Q: The target is a bacterial putative toxin-antitoxin system toxin component of the PIN family.

Target sequence: MKIILDTNVILSAFLTHGLSSRVLDISIDKHELYISQWILDKLFNALTNKLTITLEDLLRVKNFTKNVFIQVKPEGEKPNICRDADDNHILWLATYIEADLIISGDKDLLDLIKYKNILIISPRDFMERYKE

Starting antibody Fv, numbered sequentially along each chain: VH: QVHLVQSGAEVKKPGASVKVSCKASGYILTSYRIHWVRQAPGQRLEWMGWIHMNKDVWRYSQKFQDRVTITRDTSASTAYMELSSLRSEDTAVYYCALSYDSKYDRALDIWGQGTMVTVSS VL: DIVMTQSPDSLAVSLGERATINCKSSQNLFNSFTGYNNVAWYQQKPGQPPKLLFYWGSTRQSGVPDRFSGSGSGTDFTLTISSLQAEDVAVYYCHQDRNGKYTFGGGTKVEIK

Co-folded model of the target and the binder:
């Protein structure tokens, strides 16, 4: 499947050993992960606010994400469905690559349930449906 | 029938850059990716990355991600591979190869003729 | 990264005899969502680009002679030439393409004994 992880899902996967980390591991193992530079920039900004993050750790995260994720530069008209521009960017990216899934904990995205042919689910819902 | 035609052989000095072109000709009915694969003399094939020819979607190998840039000109059906900070060990034949962008078709179906890049002082 | 290990490195076979080339991956290459193995086989003759023989582990590319067969699943894959012909002298490579990344085996040189 072609999968988009919301910035907060990726961030949680790096900062914790919980549900988002398991979602990332299964997605790496069995699926295709897609990312844009905009999501990378958001992830990097969020990580730099952590008191214990070193430059070496940031470079390691950057190299890991470039190695694991397929890079995308979306084109065309960005959706204006959600109040938050970040959520509209996720929809834009997902539409552009014809994604199968968006995995997010964000209520505004989850409340859509589906956008075009793209299913929007939580990390928990992903684990319940696609753990194997 | 689809063919991949590459630019000619190049001789470079260490520290320079090289840019190799790959033109697809013929009718291509589906979305496709152009891969770059190199082969040093007597060595195995080594994948460098791919670019999607219809969308701005790409992936680089971890080994080359800091030195390779793969680009496209969709109107010319041409992909480019630029390798910077050349070293003598970058001496190789550089191939482009085509894969179809489908859920199931990921093999390298069509290959270019190869471009010899020689890096010597 | 997934490592592809080919064996043997070289193989000498009499004309008309069977040639067997093995490829082992460091990870399982079967994709349960597609139902296919993310493995392909290539033939490369001197001075030529590689030519695709098999994809999805065992699916024959158009124009590949019936004497070639691809088999295996999971981590162990085999390319077999049932009756070696003179034109089959080449280096054979396996590859993996799981998750849109590509790794090639070290190659197996097939020669006439």
């Amino acid at each position: 499947m072609k999968i988009i992880l919301d910035t907060n899902v990726i961030l949680s996967a790096f900062l914790t050993h919980g549900l988002s980390s398991r979602v990332l591991d299964i997605s790496i193992d069995k699926h295709e992960l897609y990312i844009s530079q905009w999501i990378l920039d958001k992830l990097f900004n969020a990580l730099t606010n952590k008191l214990t993050i070193t430059l070496e750790d940031l470079l390691r995260v950057k190299n890991f994400t470039k190695n694991v994720f397929i890079q995308v530069k979306p084109e065309g008209e960005k959706p204006n469905i959600c109040r938050d521009a970040d959520d509209n960017h996720i929809l834009w990216l997902a539409t552009y690559i014809e994604a199968d899934l968006i995995i997010s904990g964000d209520k505004d995205l989850l409340d859509l349930i589906k956008y075009k042919n793209i299913l929007i689910i939580s990390p928990r819902d992903f684990m319940e449906r696609y753990k194997e | 029938q689809v063919h991949l035609v590459q630019s000619g052989a190049e001789v470079k000095k260490p520290g320079a850059s090289v840019k190799v072109s790959c033109k697809a000709s013929g009718y291509i009915l589906t979305s496709y990716r152009i891969h770059w694969v190199r082969q040093a003399p007597g060595q195995r094939l080594e994948w460098m990355g791919w670019i999607h020819m219809n969308k701005d979607v790409w992936r680089y190998s971890q080994k080359f991600q800091d030195r390779v840039t793969i680009t496209r000109d969709t109107s010319a059906s041409t992909a480019y591979m630029e390798l910077s900070s050349l070293r003598s060990e970058d001496t190789a034949v550089y191939y482009c190869a085509l894969s179809y962008d489908s859920k199931y078709d990921r093999a390298l179906d069509i290959w270019g003729q190869g471009t010899m890049v020689t890096v010597s002082s | 990264d997934i490592v592809m290990t080919q064996s043997p490195d070289s193989l000498a076979v009499s004309l008309g005899e069977r040639a067997t080339i093995n490829c082992k991956s460091s990870q399982n290459l079967f994709n349960s969502f597609t139902g296919y193995n993310n493995v392909a086989w290539y033939q490369q003759k001197p001075g030529q680009p590689p030519k695709l023989l098999f994809y999805w582990g065992s699916t024959r590319q158009s124009g590949v002679p019936d004497r070639f067969s691809g088999s295996g699943s999971g981590t162990d894959f085999t390319l077999t030439i049932s009756s070696l012909q003179a034109e089959d002298v080449a280096v054979y490579y396996c590859h993996q393409d799981r998750n849109g990344k590509y790794t090639f085996g070290g190659g197996t040189k097939v020669e006439i004994k």

All structures and binding outcomes here are computed predictions rather than measurements.

Does the VH D56G design gain or lose affinity for the target?

A: It is predicted to lose a great deal. In CDR-H2, D56 rests against the target's K73 and makes backbone hydrogen bonds with K73 and Y96. Glycine keeps those bonds and removes a negative charge near the target's E75, but gives up the packing. That loss, or a floppier loop, probably outweighs any relief from repulsion.

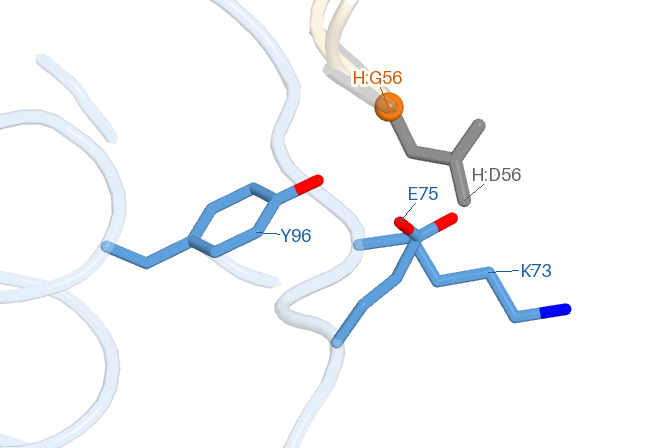
VH D56G beside target K73, E75 and Y96, with the old side chain gray, the new one orange and target residues blue. Here and below, any dashes link polar atoms that lie close in one sampled model; the description keeps to bonds found in a majority of the models.

Q: Is binding lower or higher after VH K55M?

A: Much lower, as modelled. K55, also in CDR-H2, lies against the target's Y96 and hydrogen-bonds to its backbone. Methionine touches Y96 and I97, and a salt bridge appears between VH R33 and target E32, but the hydrogen bond is gone. Lysine's charged tip seems to matter more than extra hydrophobic contact.

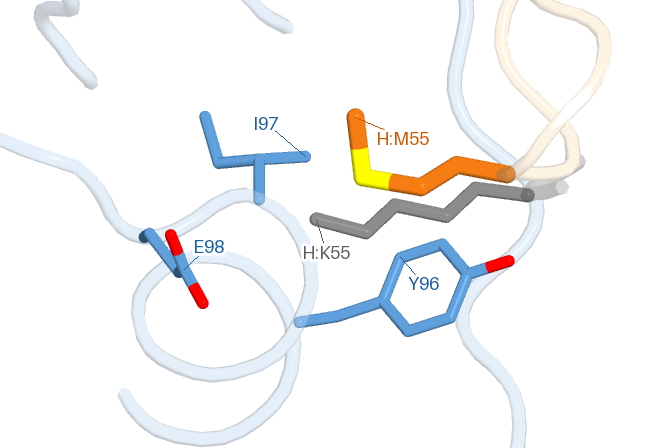
VH K55M with target Y96, I97 and E98.

Q: What does VH W58Q do to binding strength?

A: Predicted strength falls sharply. W58 in CDR-H2 pairs backbone to backbone with Q71, in a target strand, and covers Q71, V72 and K73. With glutamine, the complex cannot be modelled reliably. The broad indole ring may be what steadies that pairing.

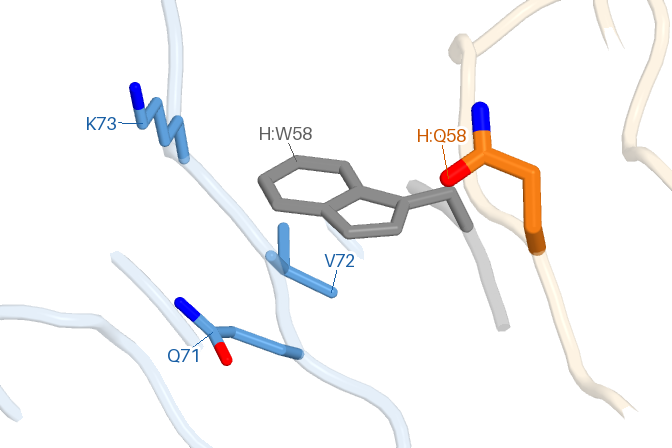
VH W58Q with target Q71, V72 and K73.

Q: Is VH K55F a gain or a loss?

A: A large predicted loss, with no dependable docking. Phenylalanine cannot donate lysine's hydrogen bond to the backbone of target Y96, and an aromatic ring is apparently no substitute.

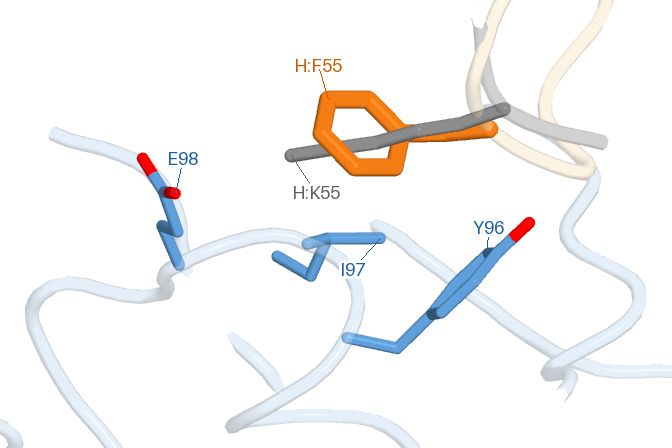
VH K55F laid onto the earlier design's pose, with target Y96, I97 and E98.

Q: Does VL N31Q gain or lose affinity?

A: It is expected to lose affinity. This CDR-L1 position only grazes the target's K30, with either amide. Elsewhere, VL R98 comes against K30, and VH R33 approaches the target's K2. Crowding these positive charges might contribute, but the contacts at position 31 don't explain the drop.

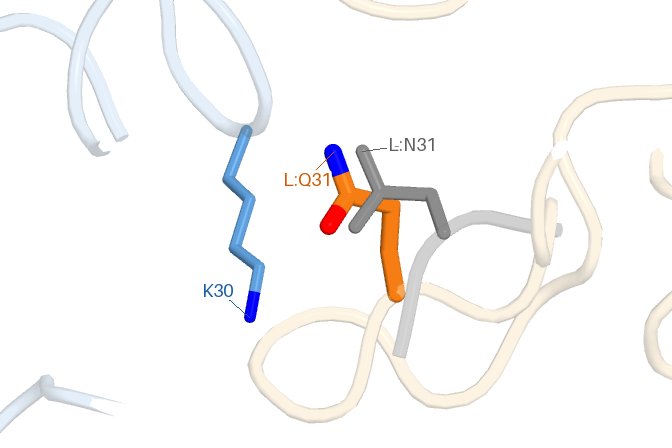
VL N31Q with target K30.

Q: Is binding lower or higher with VH R33P?

A: Far lower in the prediction. R33 in CDR-H1 only brushes the target's E32 and Y34, yet the proline design finds no convincing placement. Proline removes a positive charge near E32 and restricts the backbone, so it may also disturb the loop's shape.

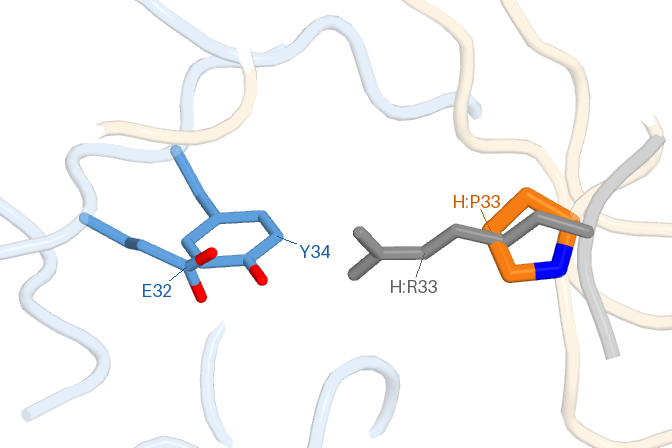
VH R33P laid onto the earlier design's pose, with target E32 and Y34.

Q: How does VL S32T affect binding strength?

A: Predicted strength is essentially unaffected. Serine in CDR-L1 has no lasting contact, whereas threonine hydrogen-bonds to the backbone of the target's terminal E132. Salt bridges also appear from VH R33 to target E32 and from VH D101 to target K2. These additions bring no clear benefit, so the starting sequence remains the best design so far.

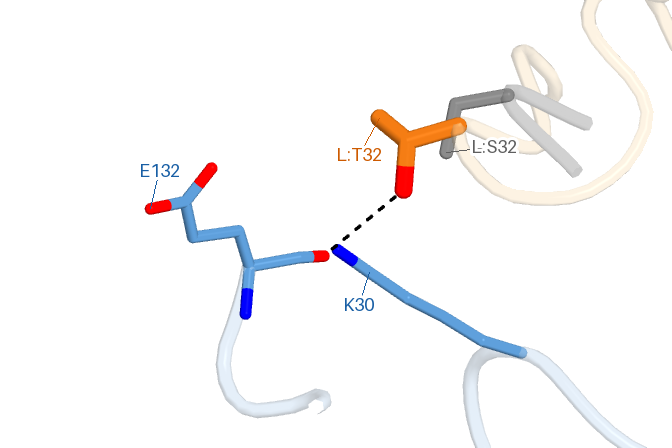
VL S32T with target K30 and E132.

Q: Would you call VL F33G a gain or a loss?

A: Seemingly a heavy loss in computed binding. F33 in CDR-L1 nestles against the target's K30, H31 and Y130. Glycine has no side chain to cover that patch, and the binder's position becomes uncertain. The ring is likely an anchor for VL.

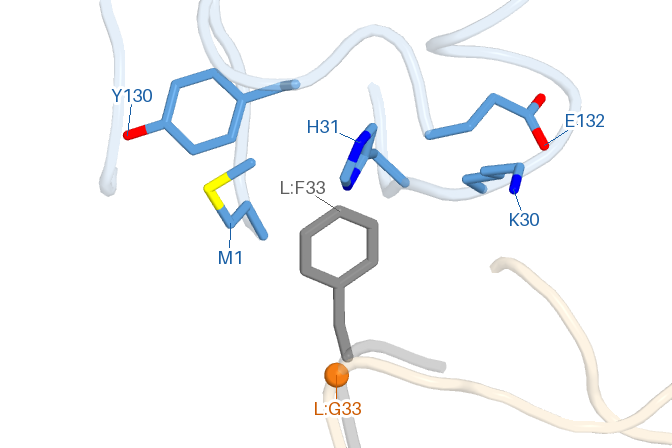
VL F33G with target M1, K30, H31, Y130 and E132.

Q: Does VH W50S gain or lose affinity?

A: It loses much of its predicted affinity. W50 in CDR-H2 presses against I70 on the target's strand, and the serine design yields no trustworthy complex. A small polar side chain probably leaves the isoleucine uncovered and may also weaken support for the loop.

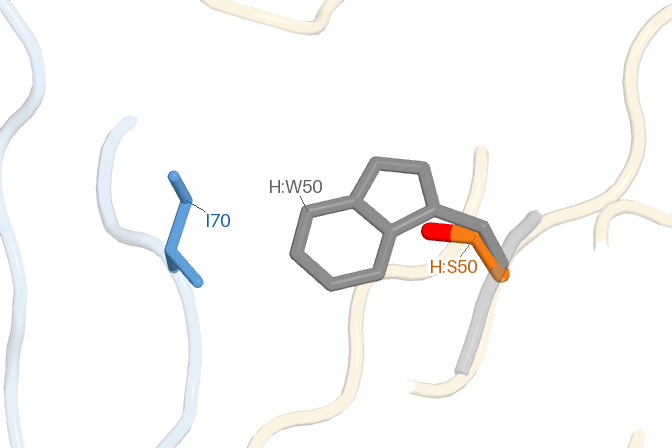
VH W50S laid onto the earlier design's pose, with target I70.

Q: Is binding lower or higher after VH K55D?

A: Much lower, by prediction, and the docking is unresolved. Aspartate is short and cannot donate lysine's hydrogen bond to target Y96. It also reverses the charge near the target's acidic E98, which could add repulsion.

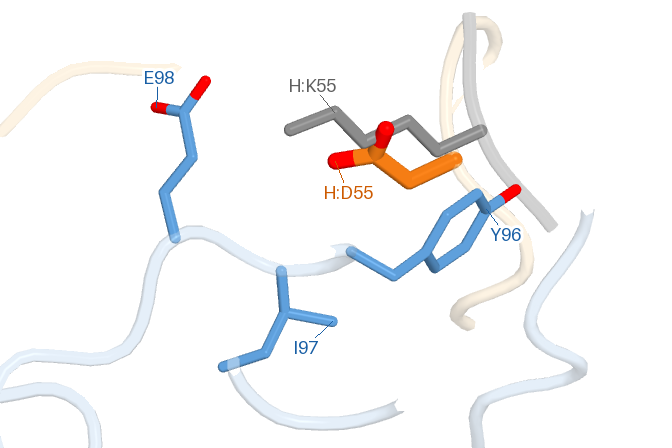
VH K55D laid onto the earlier design's pose, with target Y96, I97 and E98.

Q: What is the impact of VH K55T?

A: Computed binding strength drops steeply, again without a reliable arrangement. Threonine can donate a hydrogen bond, but probably cannot reach the backbone of target Y96. Methionine, phenylalanine, aspartate and threonine all lack lysine's combination of length and positive charge, which suggests this site favors it.

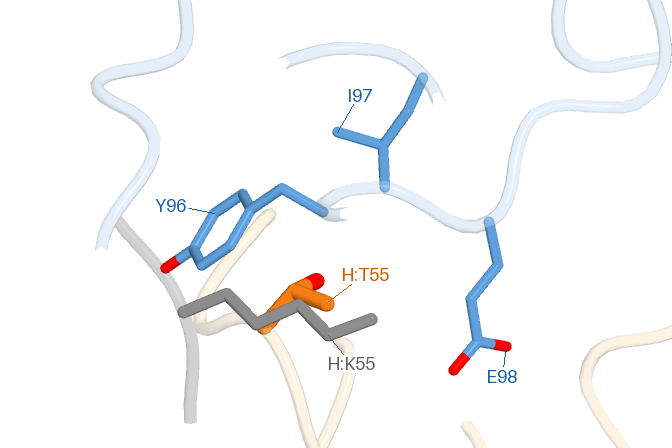
VH K55T with target Y96, I97 and E98.

Q: Is VH W58R a gain or a loss?

A: A predicted loss. Arginine gives up tryptophan's contacts with target Q71, V72 and K73 and merely skims I70. Its neighbors slip too: VH D56 lets go of target K73, and VH R59 loses its bond to the backbone of target N67. VH R33 and D66 gain salt bridges to target E32 and K66, respectively, though R33 also nears the positive K2. The bridges apparently cannot make up for the loosened hold on the strand.

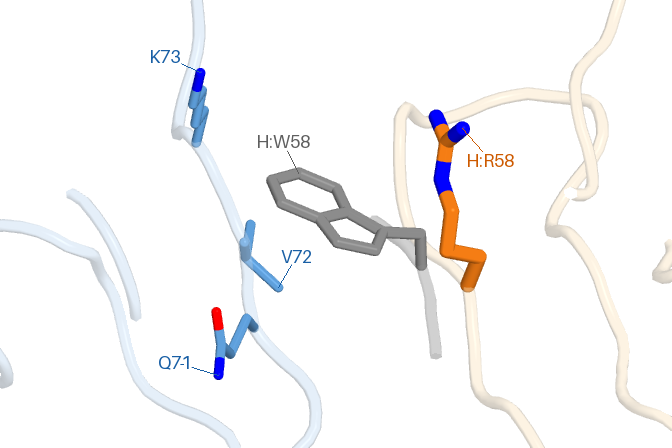
VH W58R with target Q71, V72 and K73.

Q: Does VH R106K gain or lose affinity?

A: It is predicted to gain affinity, and becomes the best design so far. R106 in CDR-H3 forms a salt bridge with the target's E32, while lysine makes no persistent contact. VH R33 takes over E32, VH D101 pairs with target K2, and VL N99 settles against target D29. Lysine may leave room for a better arrangement of charges. However, the same bridges appear with VL S32T to no advantage, so they cannot be the whole explanation.

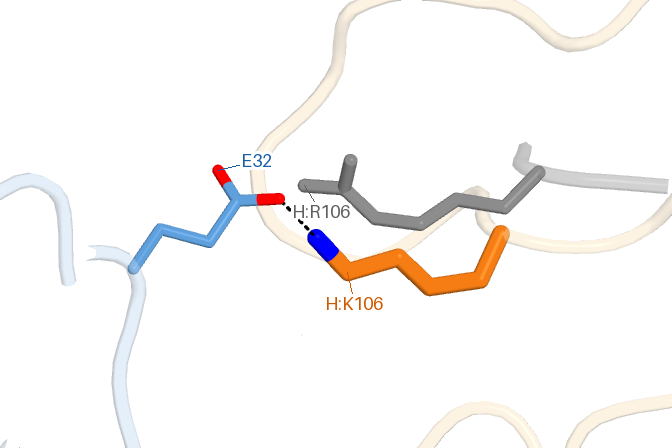
VH R106K with target E32.

Q: With VH R106K carried forward, is binding lower or higher after VH K103P?

A: Far lower, as modelled. Neither residue at this CDR-H3 position stays in touch with the target, but the VL contacts shift. VL N31 loses a hydrogen bond to the backbone of target K30, and VL N99 moves from target D29 to H31, lying against it and bonding to its backbone. Proline may reshape CDR-H3 and displace the neighboring loops.

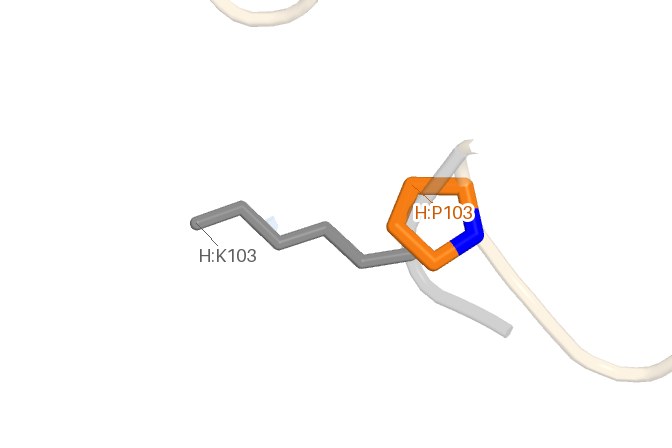
VH K103P, with no target residue close enough to be drawn.

Q: What does VL R98F do to binding strength?

A: Predicted strength decreases against the best design so far. R98 in CDR-L3 lies along the target's D29, forming a salt bridge and a hydrogen bond to its backbone, though near the positive K30. Phenylalanine touches both residues but supplies neither bond. VL N31 also loses its bond to K30, and VL N99 its contact with D29. Pairing with the aspartate seems worth the nearby like charge.

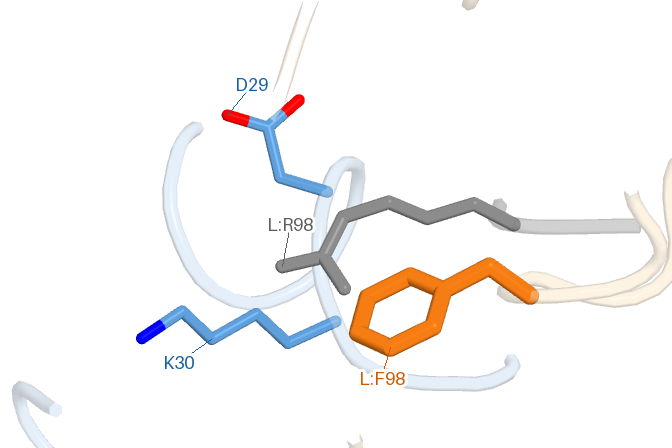
VL R98F with target D29 and K30.

Q: Is VH W58N a gain or a loss?

A: A large computed loss, with no settled binding position. Asparagine is probably too small to span target Q71, V72 and K73. Like glutamine and arginine, it lacks the wide aromatic face that seems to suit this stretch.

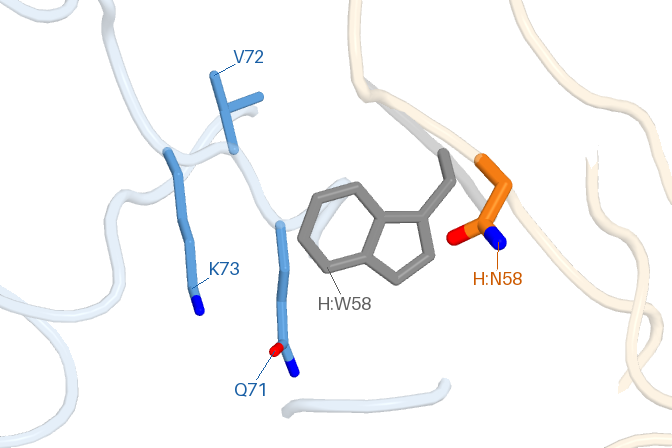
VH W58N with target Q71, V72 and K73.

Q: Does VL N99Q gain or lose affinity?

A: It gains a great deal of predicted affinity and becomes the best design so far. Asparagine in CDR-L3 rests against the target's D29, whereas glutamine lies against I28, in the same helix. The extra methylene may let it cover that hydrophobic side chain while leaving D29 to VL R98, although this small shift doesn't fully account for so large a gain.

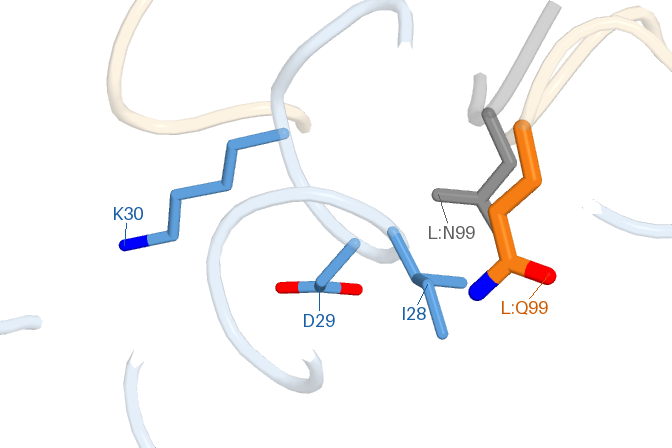
VL N99Q with target I28, D29 and K30.

Q: Which design is best overall?

A: The one combining VH R106K and VL N99Q. It is predicted to bind far better than the start, with a confidently modelled interface.

Its sequence: VH: QVHLVQSGAEVKKPGASVKVSCKASGYILTSYRIHWVRQAPGQRLEWMGWIHMNKDVWRYSQKFQDRVTITRDTSASTAYMELSSLRSEDTAVYYCALSYDSKYDKALDIWGQGTMVTVSS VL: DIVMTQSPDSLAVSLGERATINCKSSQNLFNSFTGYNNVAWYQQKPGQPPKLLFYWGSTRQSGVPDRFSGSGSGTDFTLTISSLQAEDVAVYYCHQDRQGKYTFGGGTKVEIK

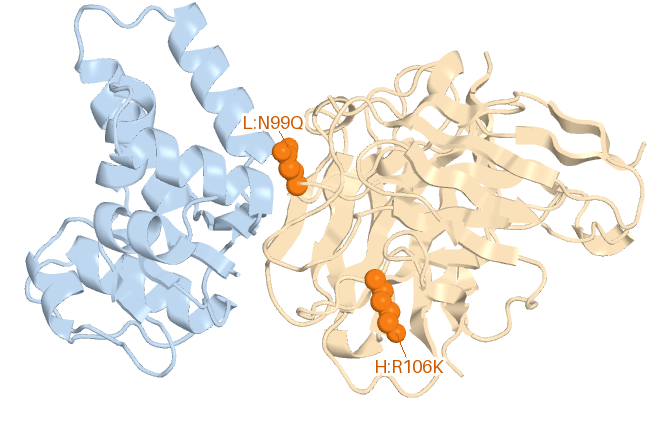
The whole final complex, with the target pale blue, the binder pale orange and the side chains that differ from the start as orange spheres.

Q: What does this target want from a binder?

A: The predictions favor a close fit between CDR-H2 and the target's I70 to K73 stretch. That means large aromatics at VH W50 and W58, aspartate over glycine at VH 56, and a long, positive side chain at VH K55, which bonds to target Y96 and, in the final model, pairs with E98. VH V57 and R59 also touch the target, but no replacement tests them.

On VL, they favor the F33 ring against target K30, H31 and Y130, arginine at 98 for target D29, and glutamine at 99 for target I28. Asparagine is preferred to glutamine at VL 31, while serine and threonine do about equally well at VL 32. Lysine is preferred to arginine at VH 106, with VH R33 and D101 pairing with target E32 and K2.

They disfavor shrinking the aromatic anchors, trading VH K55 or VL R98 for hydrophobic residues, and placing proline at VH 33 or 103. New salt bridges alone are a poor guide to predicted affinity, especially when an existing anchor is lost.